# Swapping residues in a nanobody against CutA

The target is the divalent-cation tolerance protein CutA from Alphaproteobacteria.

Target sequence: MRCAAPKGDQANSEQEVQVTECCTLYVTCPTRQAAVDIGRRLLTEKLIACANITVEMTSLYRWQGKVCEDPEVAMFIKTPRRKAAAAITRITELHPYDTPCIVQWDITAGHEDYLKWVGEVCGDEA

Starting nanobody, numbered sequentially along the chain: QVQLQESGGGSVQPGGSLTLSCAASGYEVSSRINGWFRQAPGKENEGVAAIGPYDDTTTYADSVKGRFTISRDNAKDTVYLRMNSLKPEDTAIYYCASWKLRRPRPYADIYWGQGTQVTVSS

Backbone model:
Amino acid sequence: MRCAAPKGDQANSEQEVQVTECCTLYVTCPTRQAAVDIGRRLLTEKLIACANITVEMTSLYRWQGKVCEDPEVAMFIKTPRRKAAAAITRITELHPYDTPCIVQWDITAGHEDYLKWVGEVCGDEA
Amino acid sequence: QVQLQESGGGSVQPGGSLTLSCAASGYEVSSRINGWFRQAPGKENEGVAAIGPYDDTTTYADSVKGRFTISRDNAKDTVYLRMNSLKPEDTAIYYCASWKLRRPRPYADIYWGQGTQVTVSS
């Protein structure tokens, strides 16, 4: 015998965001030379598939009680999600800041062959 | 394990030259600022020269400008201080050091060598 509930409340589970097997790492660096050198090391070590490095930008931020303004460059990396932790660790070791900006943005969709290429060039290892 | 080891110190007459070396291990030499400090008897520790991460940007204390040159060989993980036109006031223990930018505390996380003696006397 089933008991009927008088309320029709519906508890929905949390919907998970669809992500691909790839991500972007966003990194800021004090100079173009630092970004290029870090990017070359990561490519050689097969931790990333590519790095796009911007022209100089102005960075505004709070640090040690002050609003700071410095020139920096941004580096956008594409890598498989399985490599992201190792890449973040390696960028931290190579980075000239003690507290660097290194953040991961998961890729929810993209060109299928491009994303496949990202995975292939970094190899199958985690 | 980070290690910094100085060598090349010694005794020289005024006007002479020495080159100090700092062999580094356990970290990426190019990713940090590398520099030289010195401490003369009865004096406070003094910054001498520094070279920036990944580039050739150098800075020098006024007392050594034009006489000392800092350089870095990334293939050998070695930092050099070439000291020319040495004077008796350059007599000191010289230390190599290495640190990063944007440290949470001003004096934290500096790597130091054990020091090498430079003596300039007649």

All structures and binding outcomes here are computed predictions, not measurements.

## Ser31Val/Lys100His/Arg102Lys/Arg103Tyr

Would Ser31Val/Lys100His/Arg102Lys/Arg103Tyr make the nanobody worse or better at binding CutA?

Prediction: Far worse. The starting design remains the running best.

In the starting binder's CDR3 loop, Lys100 hydrogen-bonds to the target backbone at Thr92 and His95, while Arg102 forms salt bridges with target Asp70 and Glu72. Shorter, mostly neutral histidine may be a poor substitute for lysine. However, the variant cannot be placed reliably on CutA, and no single swap can be blamed.

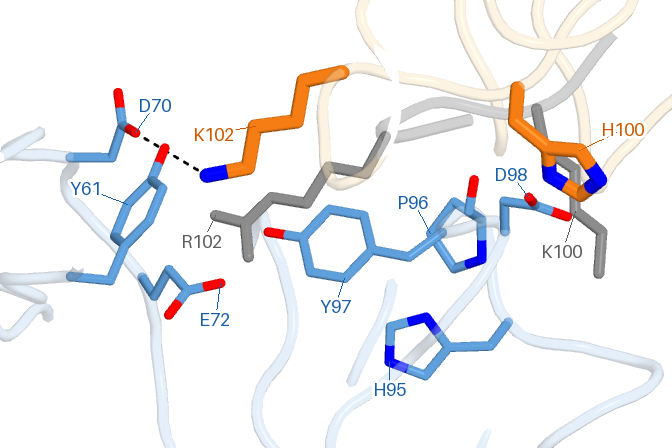
Arg102Lys and Lys100His near target Tyr61, Asp70, Glu72 and His95, with old side chains gray, new ones orange and target residues blue. Dashes in these pictures mark polar contacts in a single prediction; some don't hold up in repeat predictions, and the text doesn't count them.

## Glu28Pro/Pro104Leu

With Glu28Pro/Pro104Leu, would the binder hold the target more firmly?

Prediction: Yes, more firmly. Both swaps enter the running best.

In CDR3, Leu104 trades proline's backbone hydrogen bond to target Gln64 for packing against target Tyr61, Trp63 and Thr99, a plausible home for a hydrophobic side chain. Binder Arg103 also takes over from Arg102 at target Tyr61 and Asp70. In CDR1, Pro28 gives up glutamate's salt bridges to target Arg41 and Arg90 but rests against Arg41 and Leu94. Either swap could drive the gain.

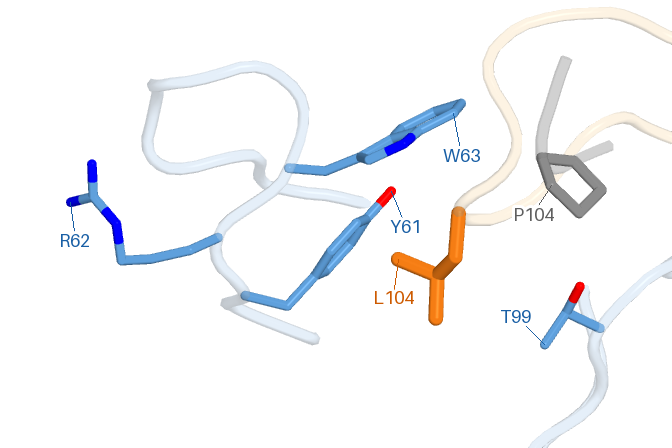
Pro104Leu beside target Tyr61, Trp63 and Thr99, with the old binder laid onto the new pose.

## Pro28Tyr/Pro53Leu/Tyr54Phe/Leu101Gly

Does Pro28Tyr/Pro53Leu/Tyr54Phe/Leu101Gly reduce binding?

Prediction: Yes, sharply. The running best stays.

No dependable pose emerges, so only the old contacts offer clues. In CDR2, Tyr54 hydrogen-bonds to the backbone of target Leu94, and phenylalanine lacks its hydroxyl. Binder Leu101 lies against target Pro30, Pro96 and Tyr97, packing that glycine cannot supply. Both losses may matter, as may replacing the rigid prolines.

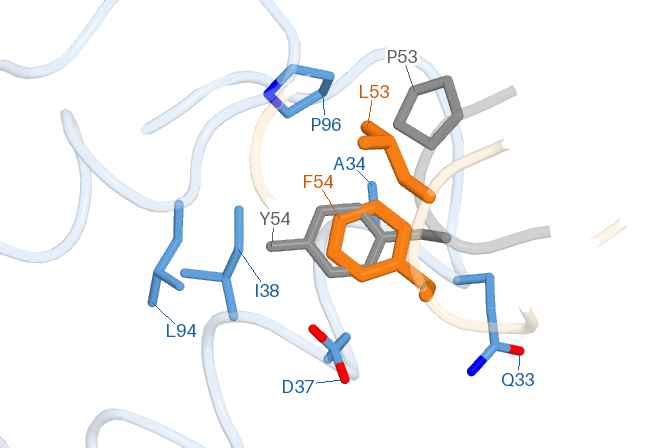
Tyr54Phe and Pro53Leu near target Ala34, Asp37, Leu94 and Pro96.

## Tyr54Thr/Leu101Asp/Leu104Ile/Arg105Asn

How would Tyr54Thr/Leu101Asp/Leu104Ile/Arg105Asn change engagement with CutA?

Prediction: It weakens engagement greatly. None of the swaps is kept.

The variant's position on the target is uncertain. Threonine is probably too small to cover the helix face that binder Tyr54 occupies, at target Gln33, Ala34, Asp37 and Ile38. Binder Asp101 would also bring negative charge near target Asp98, just as the binder loses the positive Arg105 that touches it.

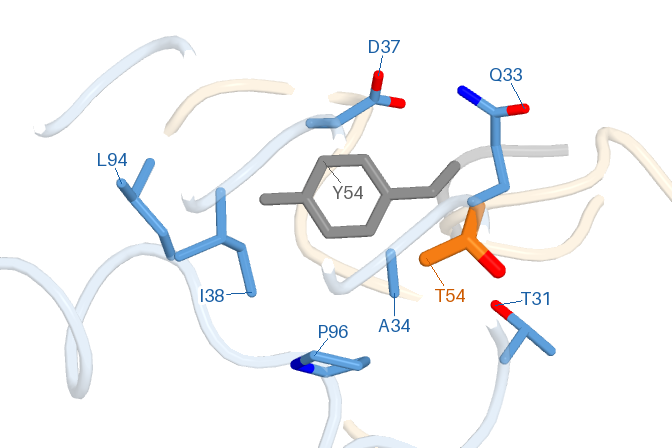
Tyr54Thr near target Gln33, Ala34, Asp37 and Ile38, with the variant laid onto the earlier pose.

## Ser30Ala/Tyr54Lys/Leu104His/Arg105Glu

Does Ser30Ala/Tyr54Lys/Leu104His/Arg105Glu make the complex less stable?

Prediction: Yes, much less stable. The running best is unchanged.

Again there is no trustworthy pose. Binder Ser30 only grazes target Arg41, so the other swaps are likelier causes. Lys54 removes the ring lying on the target helix, His104 makes a hydrophobic contact more polar, and Glu105 could repel target Asp98.

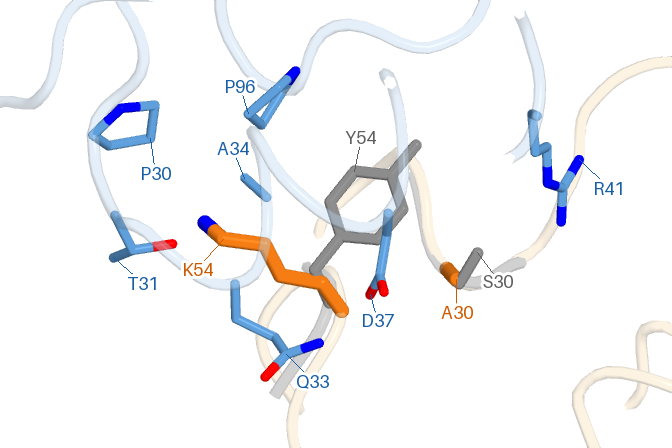
Tyr54Lys and Ser30Ala near target Ala34, Asp37 and Arg41, with the variant laid onto the earlier pose.

## Ser30Pro/Leu101Ile/Leu104Val/Pro106Ile

Would Ser30Pro/Leu101Ile/Leu104Val/Pro106Ile outcompete the running best?

Prediction: Plausibly not; they look evenly matched. The swaps are not carried forward.

Binder Ile101 loses touch with target Pro30 but preserves the backbone pairing with target Pro96 and Asp98. The smaller Val104 gives up packing on target Tyr61 and Trp63, while its backbone gains hydrogen bonds to Trp63 and Asp98. These gains and losses may roughly cancel.

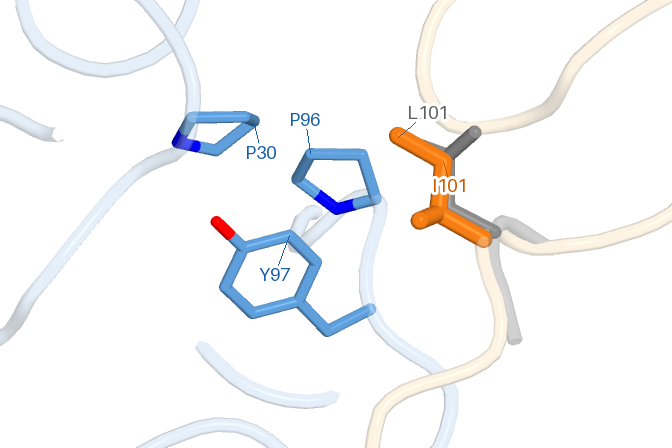
Leu101Ile beside target Pro30, Pro96 and Tyr97.

## Thr57Ile/Leu101Ile/Arg102Pro/Arg103Lys

Would Thr57Ile/Leu101Ile/Arg102Pro/Arg103Lys make binding worse or better?

Prediction: Better. All four swaps join the running best.

Binder Lys103 keeps arginine's hydrogen bond to target Tyr61 and salt bridge to Asp70, though not the bridge to Glu72. Ile101 retains its backbone pairing, and binder position 57 makes no lasting contact before or after. The contacts do not explain the gain. One possibility is that Pro102, replacing an arginine that now only brushes the target, stiffens CDR3 in a useful shape.

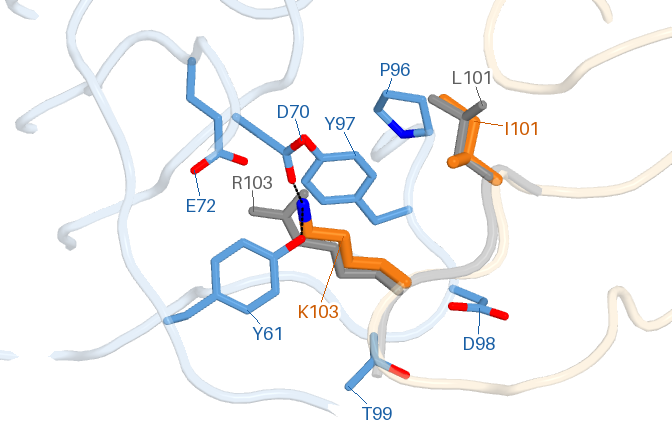
Arg103Lys and Leu101Ile near target Tyr61, Asp70, Glu72, Pro96 and Tyr97.

## Ser30Ile/Ser31Ala

Given Ser30Ile/Ser31Ala, would the nanobody grip CutA more firmly?

Prediction: No, about as firmly as before. The running best keeps both serines.

In CDR1, Ala31 sits against target Leu94 just as serine does, and Ile30 only skims target Asp37 and Arg41. Binder Tyr54 adds contact with target Pro96. Neither serine hydroxyl appears essential.

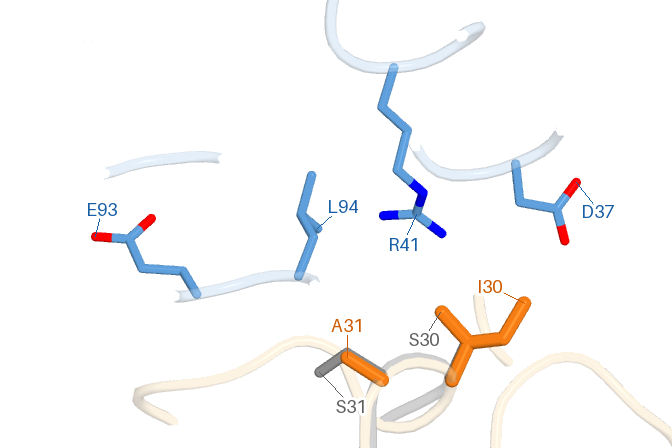
Ser31Ala and Ser30Ile near target Asp37, Arg41, Glu93 and Leu94.

## Ser31Ile/Ile101Leu

Does Ser31Ile/Ile101Leu reduce binding to the target?

Prediction: Yes, it reduces it. Neither swap is kept.

Binder residue 31 still meets target Leu94, and residue 101 still meets target Pro96, Tyr97 and Asp98, so the contacts give no clear cause. Branched isoleucine may fit poorly where serine and alanine are tolerated, or leucine may suit the current CDR3 less well.

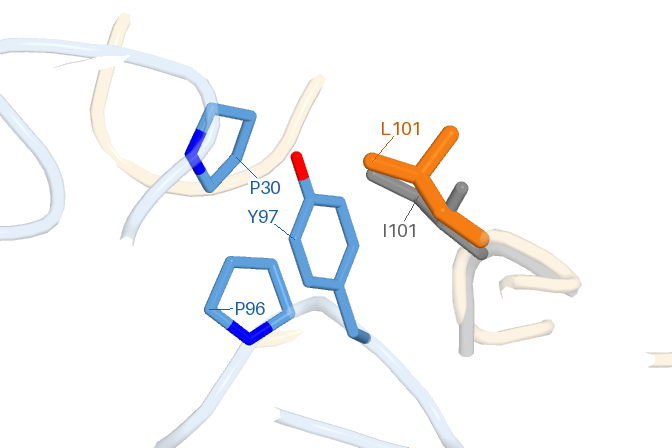
Ile101Leu beside target Pro30, Pro96 and Tyr97.

## Ser31Asp/Leu104Tyr

How would Ser31Asp/Leu104Tyr alter the binder's engagement?

Prediction: It weakens engagement severely. The running best stands.

Binder Tyr104 touches target Tyr61 but loses leucine's packing on Trp63 and Thr99. Neighboring Lys103 gains a salt bridge to target Glu72 and loses its backbone hydrogen bond to Thr99. Meanwhile, binder Asp31 sets a charge against hydrophobic target Leu94. Both swaps may put polar groups where burying them is costly.

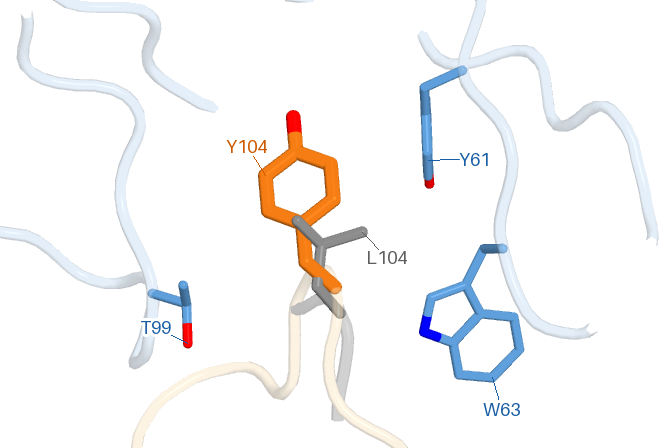
Leu104Tyr beside target Tyr61, Trp63 and Thr99.

## Tyr54Leu/Pro102Arg/Leu104Tyr/Tyr107Asn

Does Tyr54Leu/Pro102Arg/Leu104Tyr/Tyr107Asn destabilize the association with CutA?

Prediction: Yes, it becomes far less stable. The swaps are dropped.

Binder Leu54 reaches target Ala34 and Pro96 but loses tyrosine's wider helix contact and its hydrogen bond to the Leu94 backbone. Tyr104 again retains only target Tyr61, and binder Lys103 loses its backbone bonds to target Asp98 and Thr99. The damage appears spread across CDR2 and CDR3.

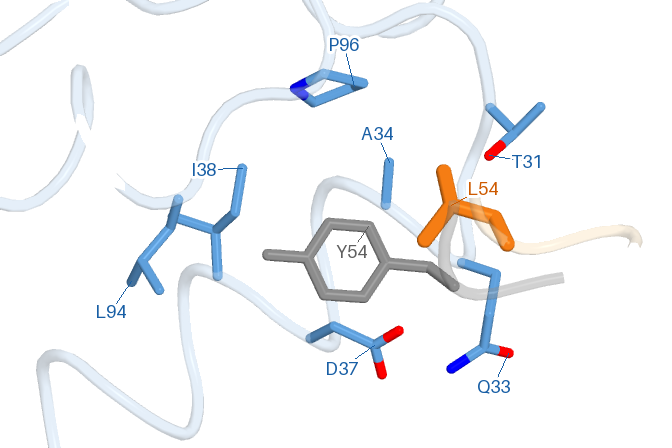
Tyr54Leu near target Ala34, Asp37, Ile38, Leu94 and Pro96.

## Tyr27Pro/Leu104Phe

Would Tyr27Pro/Leu104Phe beat the running best in a competition for CutA?

Prediction: Probably not; the two look level. The running best stays.

Binder Phe104 preserves leucine's packing on target Tyr61, Trp63 and Thr99, while Pro27 touches target Glu93 more lightly than tyrosine does. There seems to be room for a ring at 104. That casts suspicion on the hydroxyl of Tyr104, although both variants carrying it include other swaps.

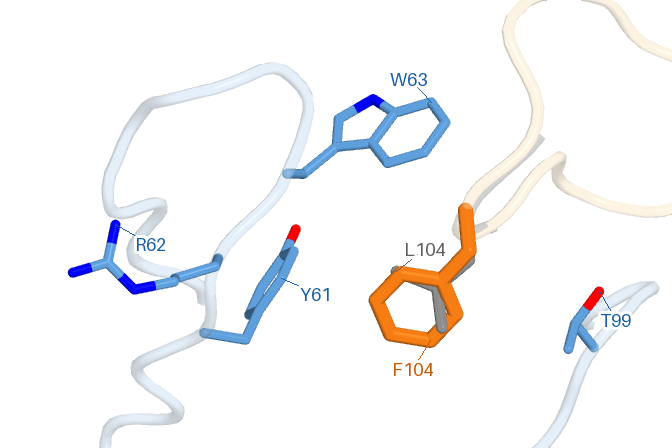
Leu104Phe beside target Tyr61, Arg62, Trp63 and Thr99.

## Tyr54His/Tyr107Ile

Would Tyr54His/Tyr107Ile make this a worse binder or a better one?

Prediction: Worse. Both tyrosines stay in the running best.

Binder His54 keeps the hydrogen bond to the target's Leu94 backbone, adds one to Asp37 and touches Pro96, yet no longer covers Gln33 or Ile38. Tyrosine's broader helix contact may be worth more than the added bond. Ile107 also loses a faint contact with target Asp98 and could share the blame.

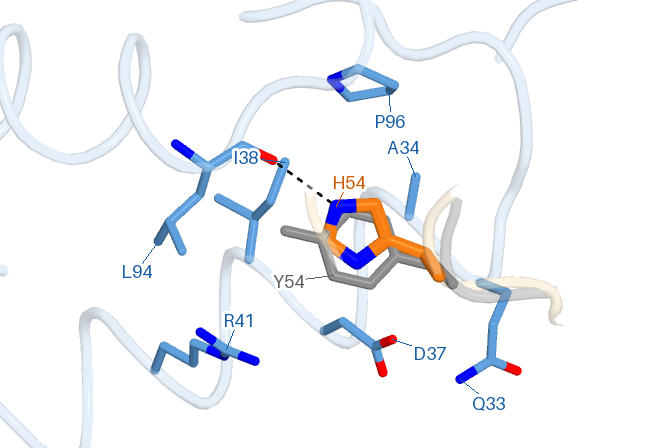
Tyr54His near target Gln33, Asp37, Ile38 and Leu94.

## Pro28Glu/Ser31Ala/Ile101Leu/Pro102Arg

With Pro28Glu/Ser31Ala/Ile101Leu/Pro102Arg, would the binder hold on more firmly?

Prediction: No, far less firmly. Nothing is carried forward.

The contacts alone would suggest otherwise. Binder Glu28 regains salt bridges to target Arg41 and Arg90, Leu101 reaches target Pro30, and Lys103 adds a bridge to target Glu72. Removing both prolines may loosen the loops, and exposed salt bridges often contribute little because water competes for the charges.

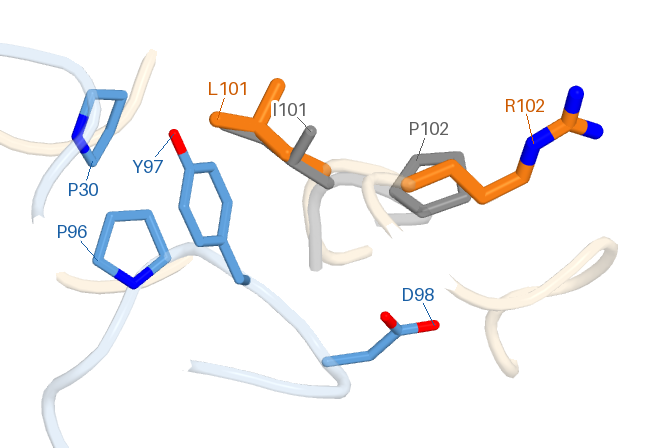
Ile101Leu and Pro102Arg near target Pro30, Pro96, Tyr97 and Asp98.

## Tyr27Asn/Ser31Thr/Lys103Asn/Arg105Met

Does Tyr27Asn/Ser31Thr/Lys103Asn/Arg105Met reduce binding?

Prediction: Yes, by a large margin. The running best is unchanged.

Binder Asn103 loses lysine's salt bridge to target Asp70 and hydrogen bond to Tyr61. Met105 rests on target Thr99 but loses arginine's hydrogen bond there and its salt bridge to Asp98. Removing positive charge from this acidic surface is a likely cause, though binder Asn27 also makes less contact with target Glu93.

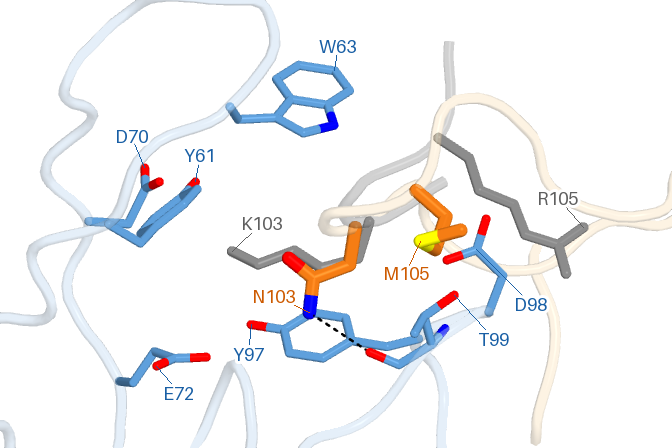
Lys103Asn and Arg105Met near target Tyr61, Asp70, Asp98 and Thr99.

## What CutA wants from a binder

The overall best design carries Glu28Pro/Thr57Ile/Leu101Ile/Arg102Pro/Arg103Lys/Pro104Leu. It is predicted to bind far better than the start, with moderate confidence in the modelled interface.

Final sequence: QVQLQESGGGSVQPGGSLTLSCAASGYPVSSRINGWFRQAPGKENEGVAAIGPYDDITTYADSVKGRFTISRDNAKDTVYLRMNSLKPEDTAIYYCASWKIPKLRPYADIYWGQGTQVTVSS

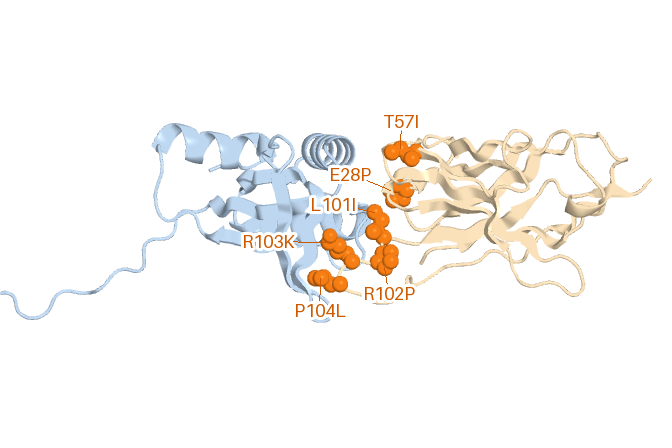
The final complex, with CutA pale blue, the nanobody pale orange and side chains that differ from the start as orange spheres.

The predictions favor a CDR3 that follows target residues 96 to 99 through backbone hydrogen bonds. Binder Lys100 bonds to the nearby target backbone, and a hydrophobic residue at 101, isoleucine in the best design, covers target Pro96 and Tyr97. Positive side chains at binder positions 103 and 105 complement target Asp70 and Asp98. Between them, position 104 suits a nonpolar residue, with leucine or phenylalanine reaching target Tyr61 and Trp63.

Elsewhere on the binder, the predictions favor Tyr54 against the target helix and a small serine or alanine at 31. Prolines at 28 and 102 may help by shaping the loops.

Swaps to avoid, because they accompany weaker predicted binding, include any tested replacement of Tyr54, branched or charged residues at 31, glycine or aspartate at 101, polar rings at 104, and loss of positive charge at 100, 103 or 105. Extra salt bridges alone do not ensure a better prediction. Since every variant combines swaps, each of these preferences remains an inference.